# A nanobody against a Cenarchaeum DUF5615 protein

The target is a DUF5615 domain-containing protein from unclassified Cenarchaeum, possibly a single domain of it.

Target sequence: MGTSVLVDAQTKGWGTDNEEQIRQAYTDVKYVGESPNLPSDSSDHVIASYCLDNDCDLLTQDKKAYTPWLDQGVDKVHISIFSRGKQTIYLVQKA

Starting nanobody, numbered sequentially along the chain: QVQLVESGGGLVQAGGSLRLSCAASGFTSRILQMRWYRQAPGKEREWVAAIRAIGGSTYYADSVKGRFTISRDNAKNTVYLQMNSLKPEDTAVYYCNVLTVDSDFNLENYWGQGTQVTVSA

The predicted pose of the binder on its target:
């Protein structure tokens, strides 16, 4: 249908505050902690695995959240950096 | 100045093919996606296909899967829609759409003027 993004647990407040903007780019917006498959204490490794299995980007406040993506066979990761609402947000994408 | 210029529309018999082009220029923000939409008379505009700028993944509406292919020439900043096995229900004005993002996470949609595709029985 469209593109998907996952918002990690620490970023949930920012994600809900900016969901209208996010939905301009993504038709499927998911939050860690809102399904049994991704409980709020999911590790970065679990989050990376989910994103790669589901062709899903990641919105996070953790600039190092990308590192497990490389361990899982992704050749290249693209990280976009945004300053919005006095918060630094990273968008992690498989390149 | 931002410009999106569609071309390649026309009249074609059912079963035929057309290739639409959209030349994009004048963007100062980063392109996230390039997309095609269409609007038939009396209907709302509907999404057809998208291509991501990063990674190049492609996505299609169910009604066009297997028949349409979106592609991009990054050197020319041009997006294409190859339309095969055309049906009369594909008749519509086709619009190019570009989604950009700036460093403050401000997203903007840009639209072309549209190009008419008419598929006769």
């Amino acid at each position: 249908m469209g593109t998907s993004v996952l918002v990690d647990a620490q970023t949930k407040g920012w994600g809900t505050d900016n969901e209208e903007q996010i939905r301009q780019a993504y038709t499927d917006v998911k939050y860690v902690g809102e399904s049994p498959n991704l409980p709020s204490d999911s590790s970065d490794h679990v989050i990376a695995s989910y994103c790669l299995d589901n062709d899903c980007d990641l919105l996070t406040q953790d600039k190092k959240a990308y590192t497990p993506w490389l361990d899982q066979g992704v050749d290249k990761v693209h990280i976009s950096i945004f300053s919005r609402g006095k918060q630094t947000i990273y968008l992690v994408q498989k390149a | 100045q931002v410009q999106l210029v569609e071309s390649g529309g026309g009249l074609v018999q059912a079963g035929g093919s057309l290739r639409l082009s959209c030349a994009a220029s004048g963007f100062t923000s980063r392109i996230l996606q390039m997309r095609w939409y269409r609007q038939a008379p009396g209907k709302e505009r509907e999404w057809v296909a998208a291509i991501r700028a990063i990674g190049g993944s492609t996505y299609y509406a169910d009604s066009v899967k297997g028949r349409f292919t979106i592609s991009r020439d990054n050197a020319k900043n041009t997006v294409y829609l190859q339309m095969n096995s055309l049906k009369p229900e594909d008749t519509a004005v086709y619009y190019c759409n570009v989604l950009t993002v700036d460093s403050d996470f401000n997203l903007e949609n840009y639209w072309g003027q549209g190009t008419q595709v008419t598929v006769s029985a």

Every structure and binding outcome described here comes from computation, not from experiment.

## CDR3 beside target F82 and R84

The first variant carries N106L in the binder's CDR3, and predicted affinity falls sharply from that of the starting design, our reference. N106 hydrogen-bonds to target R84. Leucine has no polar group to do this, and only grazes target Q21 and R84. The backbone hydrogen bond from binder F105 to R84 also disappears, suggesting that the asparagine helps position its neighbour.

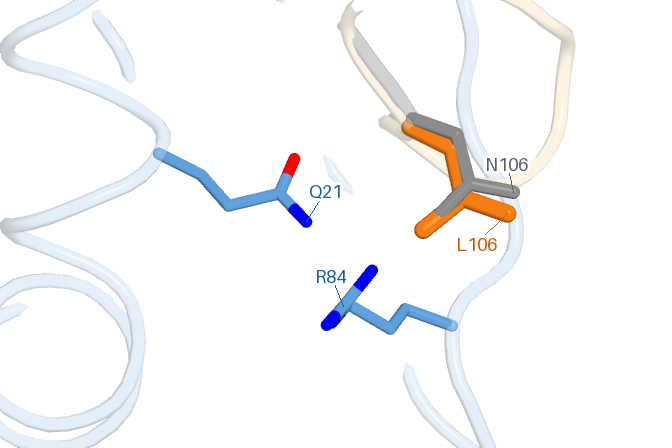
N106L beside target Q21 and R84, with the old side chain in gray, the new one in orange and target residues in blue. Each close-up shows one of several predicted models, with close polar atoms joined by dashes; the text goes by what most predictions agree on, which may be fewer bonds.

With F105Y, one residue earlier, the modelled interface deteriorates greatly. Binder F105 nestles among target W14, Q21, I22, F82 and R84. Tyrosine adds only a hydroxyl, yet the variant cannot be placed reliably on the target, so its contacts are unknown. Plausibly this partly hydrophobic site lacks room or a partner for the hydroxyl.

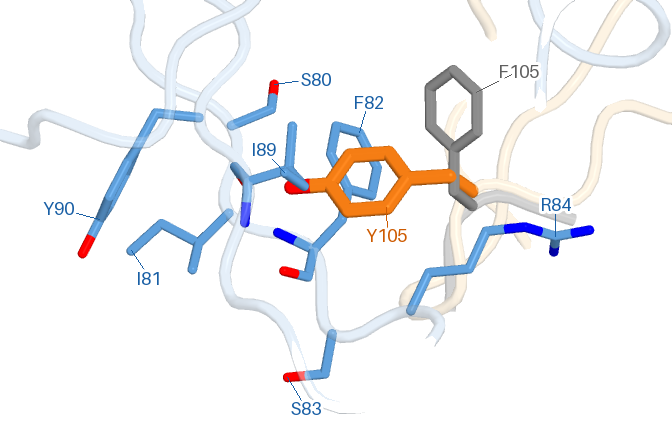
F105Y laid onto the earlier design's pose, near target S80 to R84, I89 and Y90.

V101Y, also in CDR3, brings a large fall in predicted affinity. Binder V101 rests against target F82, a simple contact between nonpolar side chains. With the much larger tyrosine, no dependable binding arrangement emerges. Either its bulk or its hydroxyl could be responsible.

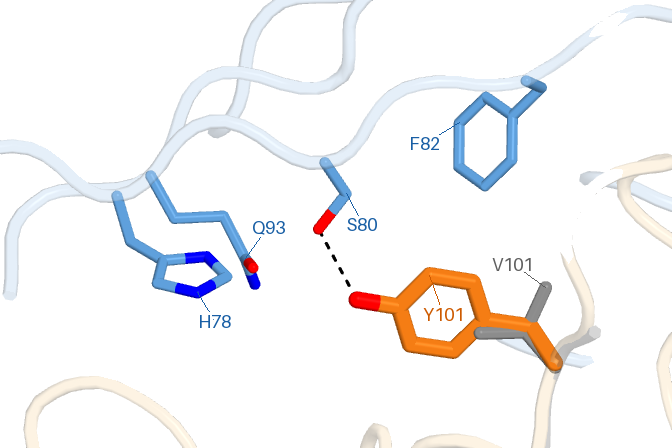
V101Y with target H78, S80, F82 and Q93.

Leucine at the same position, V101L, makes the modelled interface deteriorate badly. The valine's contact with target F82 gives way to another uncertain placement. Leucine is wholly nonpolar and just one carbon larger, which points toward size or shape as the difficulty.

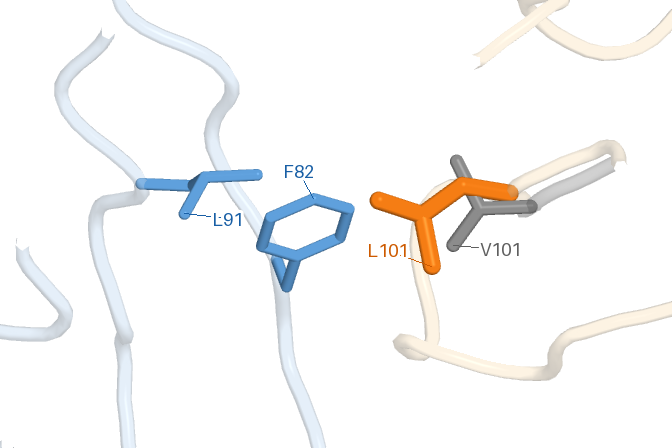
V101L with target F82 and L91.

For V101F, predicted affinity falls steeply. Phenylalanine touches target F82 just as valine does, so the contacts alone do not explain the result. All three larger residues fare poorly, however, suggesting that this position suits a compact side chain. The starting design remains the reference.

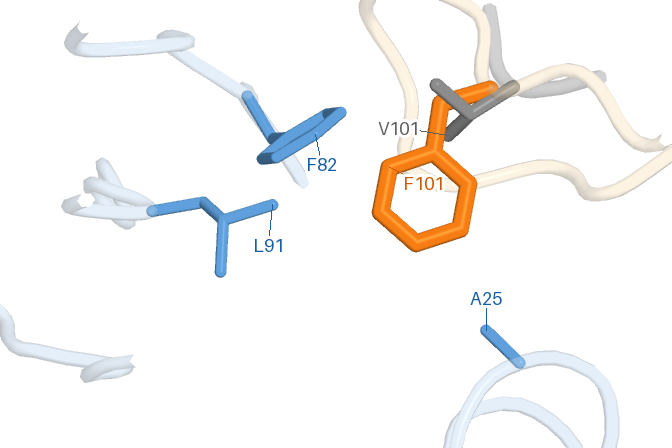
V101F with target A25, F82 and L91.

## CDR2 and the flanks of the site

In CDR2, I54L causes a marked deterioration of the modelled interface. Binder I54 lies against target H78, Q93 and A95, whereas leucine reaches only the first two. The residues are isomers, so shape is the likely issue: isoleucine branches at the beta carbon, close to the backbone, and leucine branches one carbon farther out.

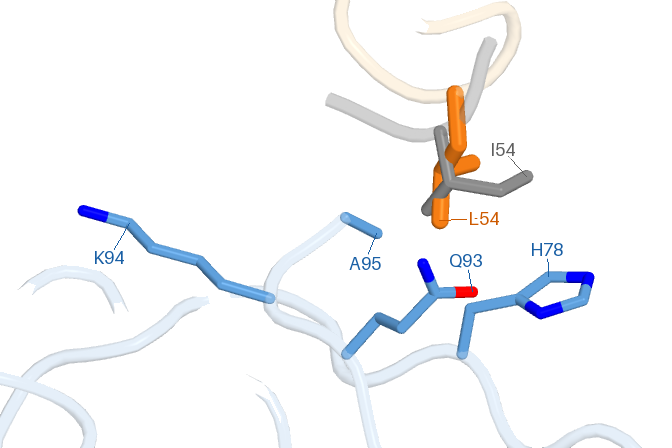
I54L with target H78, Q93, K94 and A95.

Predicted affinity falls far below the reference with L99D, near the start of CDR3. Binder L99 covers Q24 and A25 on a target helix, and aspartate touches only A25. Binder R35 loses its hydrogen bond to the backbone of target Q24, and binder Y59 leaves target T3. Binder F105 trades target Q21 for L59. A charge in a spot that leucine had covered probably unsettles the wider fit, since burying a carboxylate is costly.

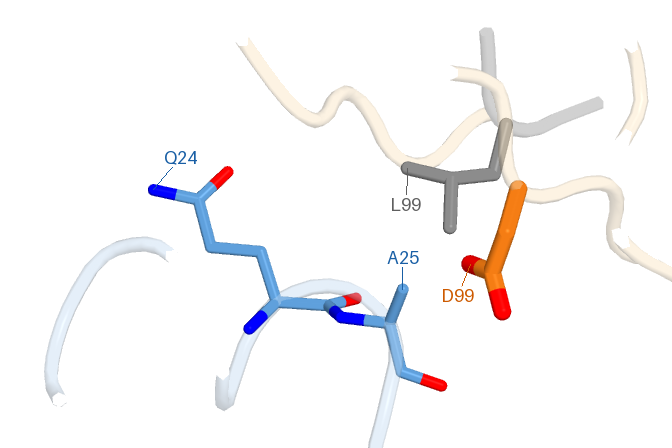
L99D with target Q24 and A25.

The next variant pairs I54V in CDR2 with D104E in CDR3, and the modelled interface improves. Valine keeps isoleucine's beta branch and its contacts with target H78, Q93 and A95. Glutamate keeps aspartate's charge and its backbone hydrogen bond to target R84. These unchanged contacts do not explain the gain, and neither mutation can be credited alone. Both are carried forward in the new reference.

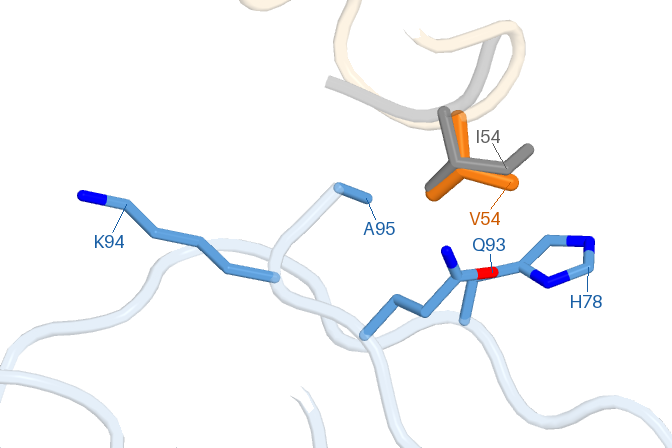
I54V with target H78, Q93, K94 and A95.

Adding R52K in CDR2 makes predicted affinity rise. In the reference, binder R52 forms a salt bridge with target D57. Lysine preserves that bridge and also leans against target T3, while binder Y59 gains a contact with target D55. The slimmer side chain may fit this acidic patch more comfortably while still supplying a positive charge. This variant becomes the reference.

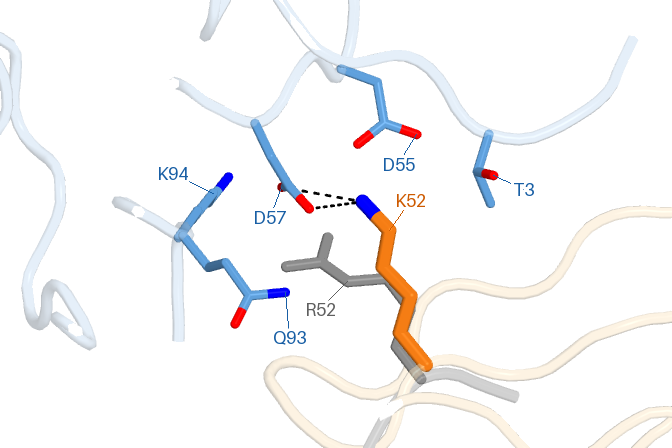
R52K with target T3, D55, D57, Q93 and K94.

## The target's strands and the residues facing them

S103D, in CDR3, leaves predicted affinity essentially unchanged. Both serine and aspartate hydrogen-bond to target S83, main chain to main chain. Such a bond does not use the side chain, which probably explains why the added charge is tolerated. The reference keeps its serine.

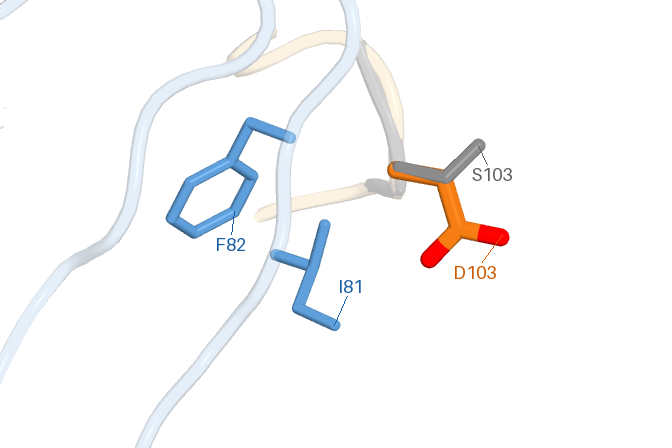
S103D with target I81 and F82.

When V54T in CDR2 is combined with N109R in CDR3, the modelled interface deteriorates severely. Threonine has roughly valine's shape but replaces a methyl with a hydroxyl, and like leucine earlier it misses target A95. Binder N109 hydrogen-bonds to target Q24, while arginine bonds to that residue's backbone. Binder R35 loses its own bond there, perhaps displaced by the new arginine.

Around target D55, binder K52 gains a salt bridge and binder S57 a hydrogen bond, while binder Y59 loses some contact. The new bonds evidently do not compensate. Either mutation could account for the loss, and neither is kept.

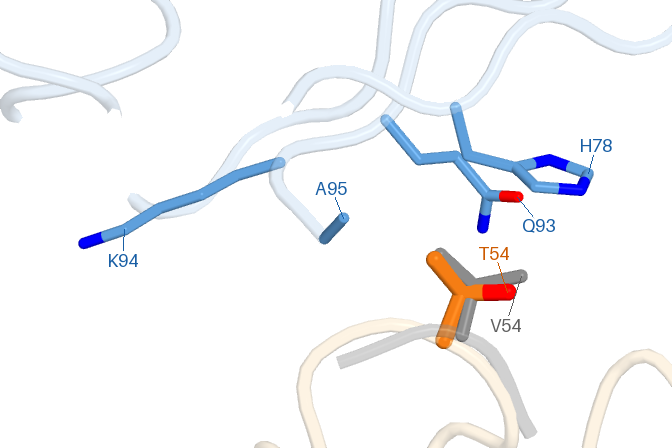
V54T with target H78, Q93, K94 and A95.

Together, V101G and S103E in CDR3 make predicted affinity fall. Glutamate maintains the main-chain bond to target S83, but glycine has no side chain to replace valine's contact with target F82. Since aspartate was tolerated at binder position 103, glycine is the likelier cause, although the pair is not separated. Position 101 seems to need some bulk, but little more than valine provides.

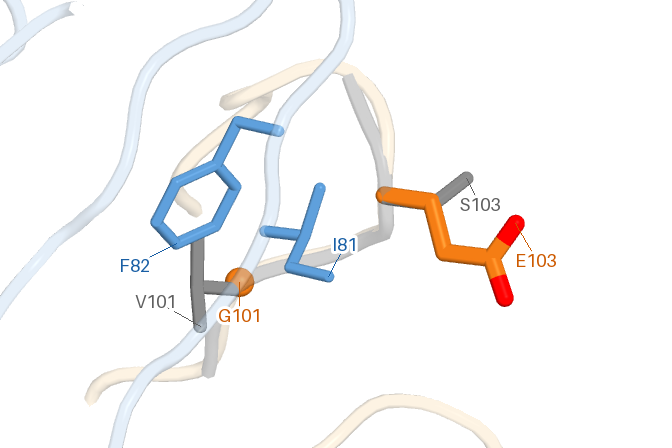
S103E and V101G with target I81 and F82.

## CDR1 and the target helix around Q24

The modelled interface holds steady with M34L in CDR1. Neither methionine nor leucine makes lasting contact with the target. This position usually points into a nanobody's core, where one hydrophobic residue can often stand in for another. The reference is unchanged.

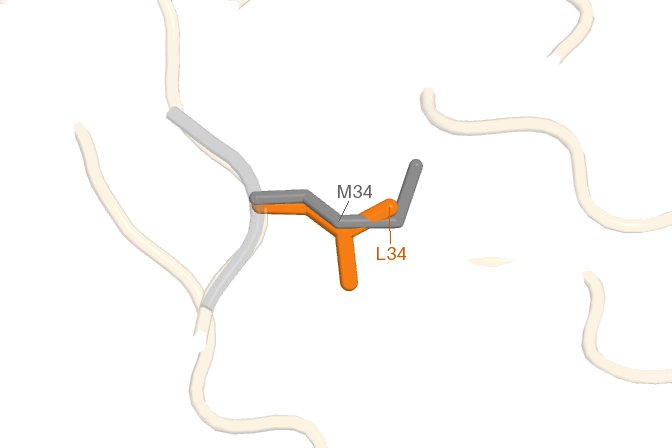
M34L, with no target residue close enough to be drawn.

A double mutation in CDR3, L99V with L107I, leaves predicted affinity about level. Valine touches target A25 but gives up Q24. Isoleucine keeps leucine's contacts with both and adds a backbone hydrogen bond to target Q21. Binder R35 and N109 gain bonds to the backbones of target A25 and Q24, respectively, and binder F105 reaches target L59.

These additions bring no net benefit, and the pair is not adopted. Valine and aspartate at position 99 lose the same Q24 contact, so the earlier fall with L99D more likely reflects its charge, though L107I could be compensating here.

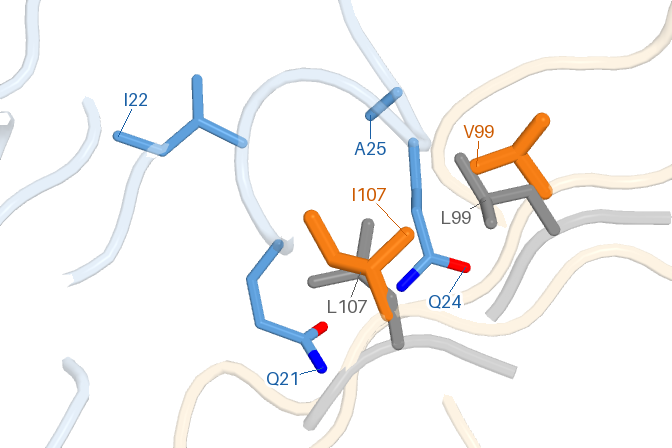
L107I and L99V with target Q21, I22, Q24 and A25.

With Q33H in CDR1, predicted affinity hardly moves. Binder Q33 hydrogen-bonds to the backbone of target A25. Histidine preserves that bond and lays its ring against target T3, A25 and Y26. Touching more of the target does not necessarily make a better design, and glutamine stays.

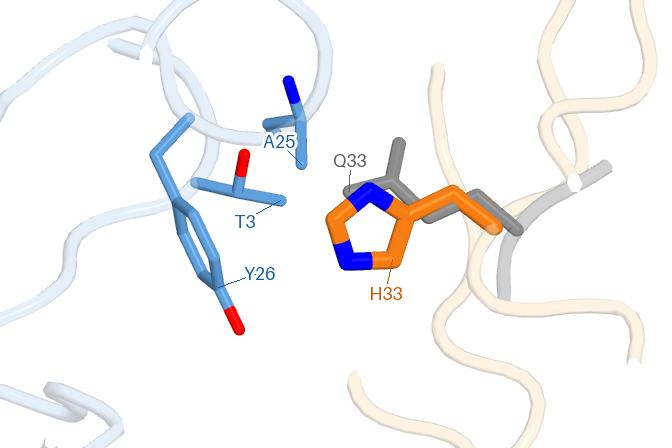
Q33H with target T3, A25 and Y26.

Combining R35K in CDR1 with N109K in CDR3 makes the modelled interface deteriorate. Binder R35 hydrogen-bonds to the backbone of target Q24, and binder N109 also bonds to Q24. K35 has no persistent contact, and K109 merely brushes Q24. Binder K52 and S57 again gain bonds to target D55 as binder Y59 loses contact there.

Losing both bonds to Q24 is a plausible cause, though the mutations cannot be judged separately. Lysine keeps arginine's charge but has less reach and fewer hydrogen-bond donors, so a swap that suits position 52 need not suit position 35. The reference stands.

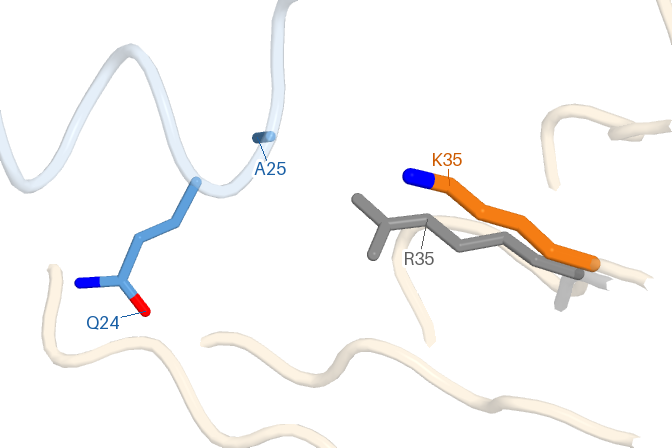
R35K with target Q24 and A25.

## What this target wants

The best design carries R52K, I54V and D104E. Its interface is modelled with confidence, and its predicted affinity is far above that of the starting nanobody.

Final sequence: QVQLVESGGGLVQAGGSLRLSCAASGFTSRILQMRWYRQAPGKEREWVAAIKAVGGSTYYADSVKGRFTISRDNAKNTVYLQMNSLKPEDTAVYYCNVLTVDSEFNLENYWGQGTQVTVSA

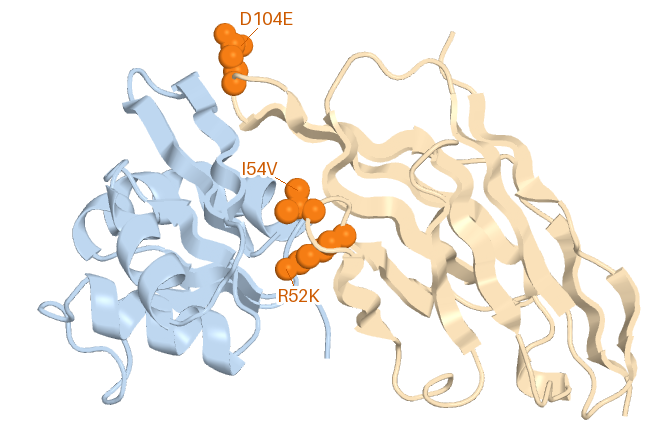
The final complex, with the target pale blue, the binder pale orange and side chains that differ from the start as orange spheres.

In CDR3, the predictions favor phenylalanine at binder position 105, seated among target W14, I22 and F82, and asparagine at 106 to hydrogen-bond with target R84. Compact valine suits position 101 against target F82. Positions 103 and 104 bind through their backbones and accept acidic side chains.

In CDR2, they favor lysine at 52 opposite target D57, and a nonpolar, beta-branched residue at 54 that reaches target H78, Q93 and A95. Binder Y59 accompanies these, hydrogen-bonding to target D55, and R30 in CDR1 bonds to target S80, though neither is varied here.

Along the target helix, the favored arrangement places hydrophobic residues at binder positions 99 and 107 over target Q24 and A25, with binder R35 and N109 hydrogen-bonding to Q24. Every variant that loses the R35 bond has lower predicted affinity.

The predictions argue against larger residues at 101, tyrosine at 105, leucine at 54 or 106, and aspartate at 99. Paired mutations also cast doubt on glycine at 101, threonine at 54, lysine at 35 and long basic residues at 109. Overall, the modelled site favors keeping its close fits and existing hydrogen bonds over adding bulk or extra contacts.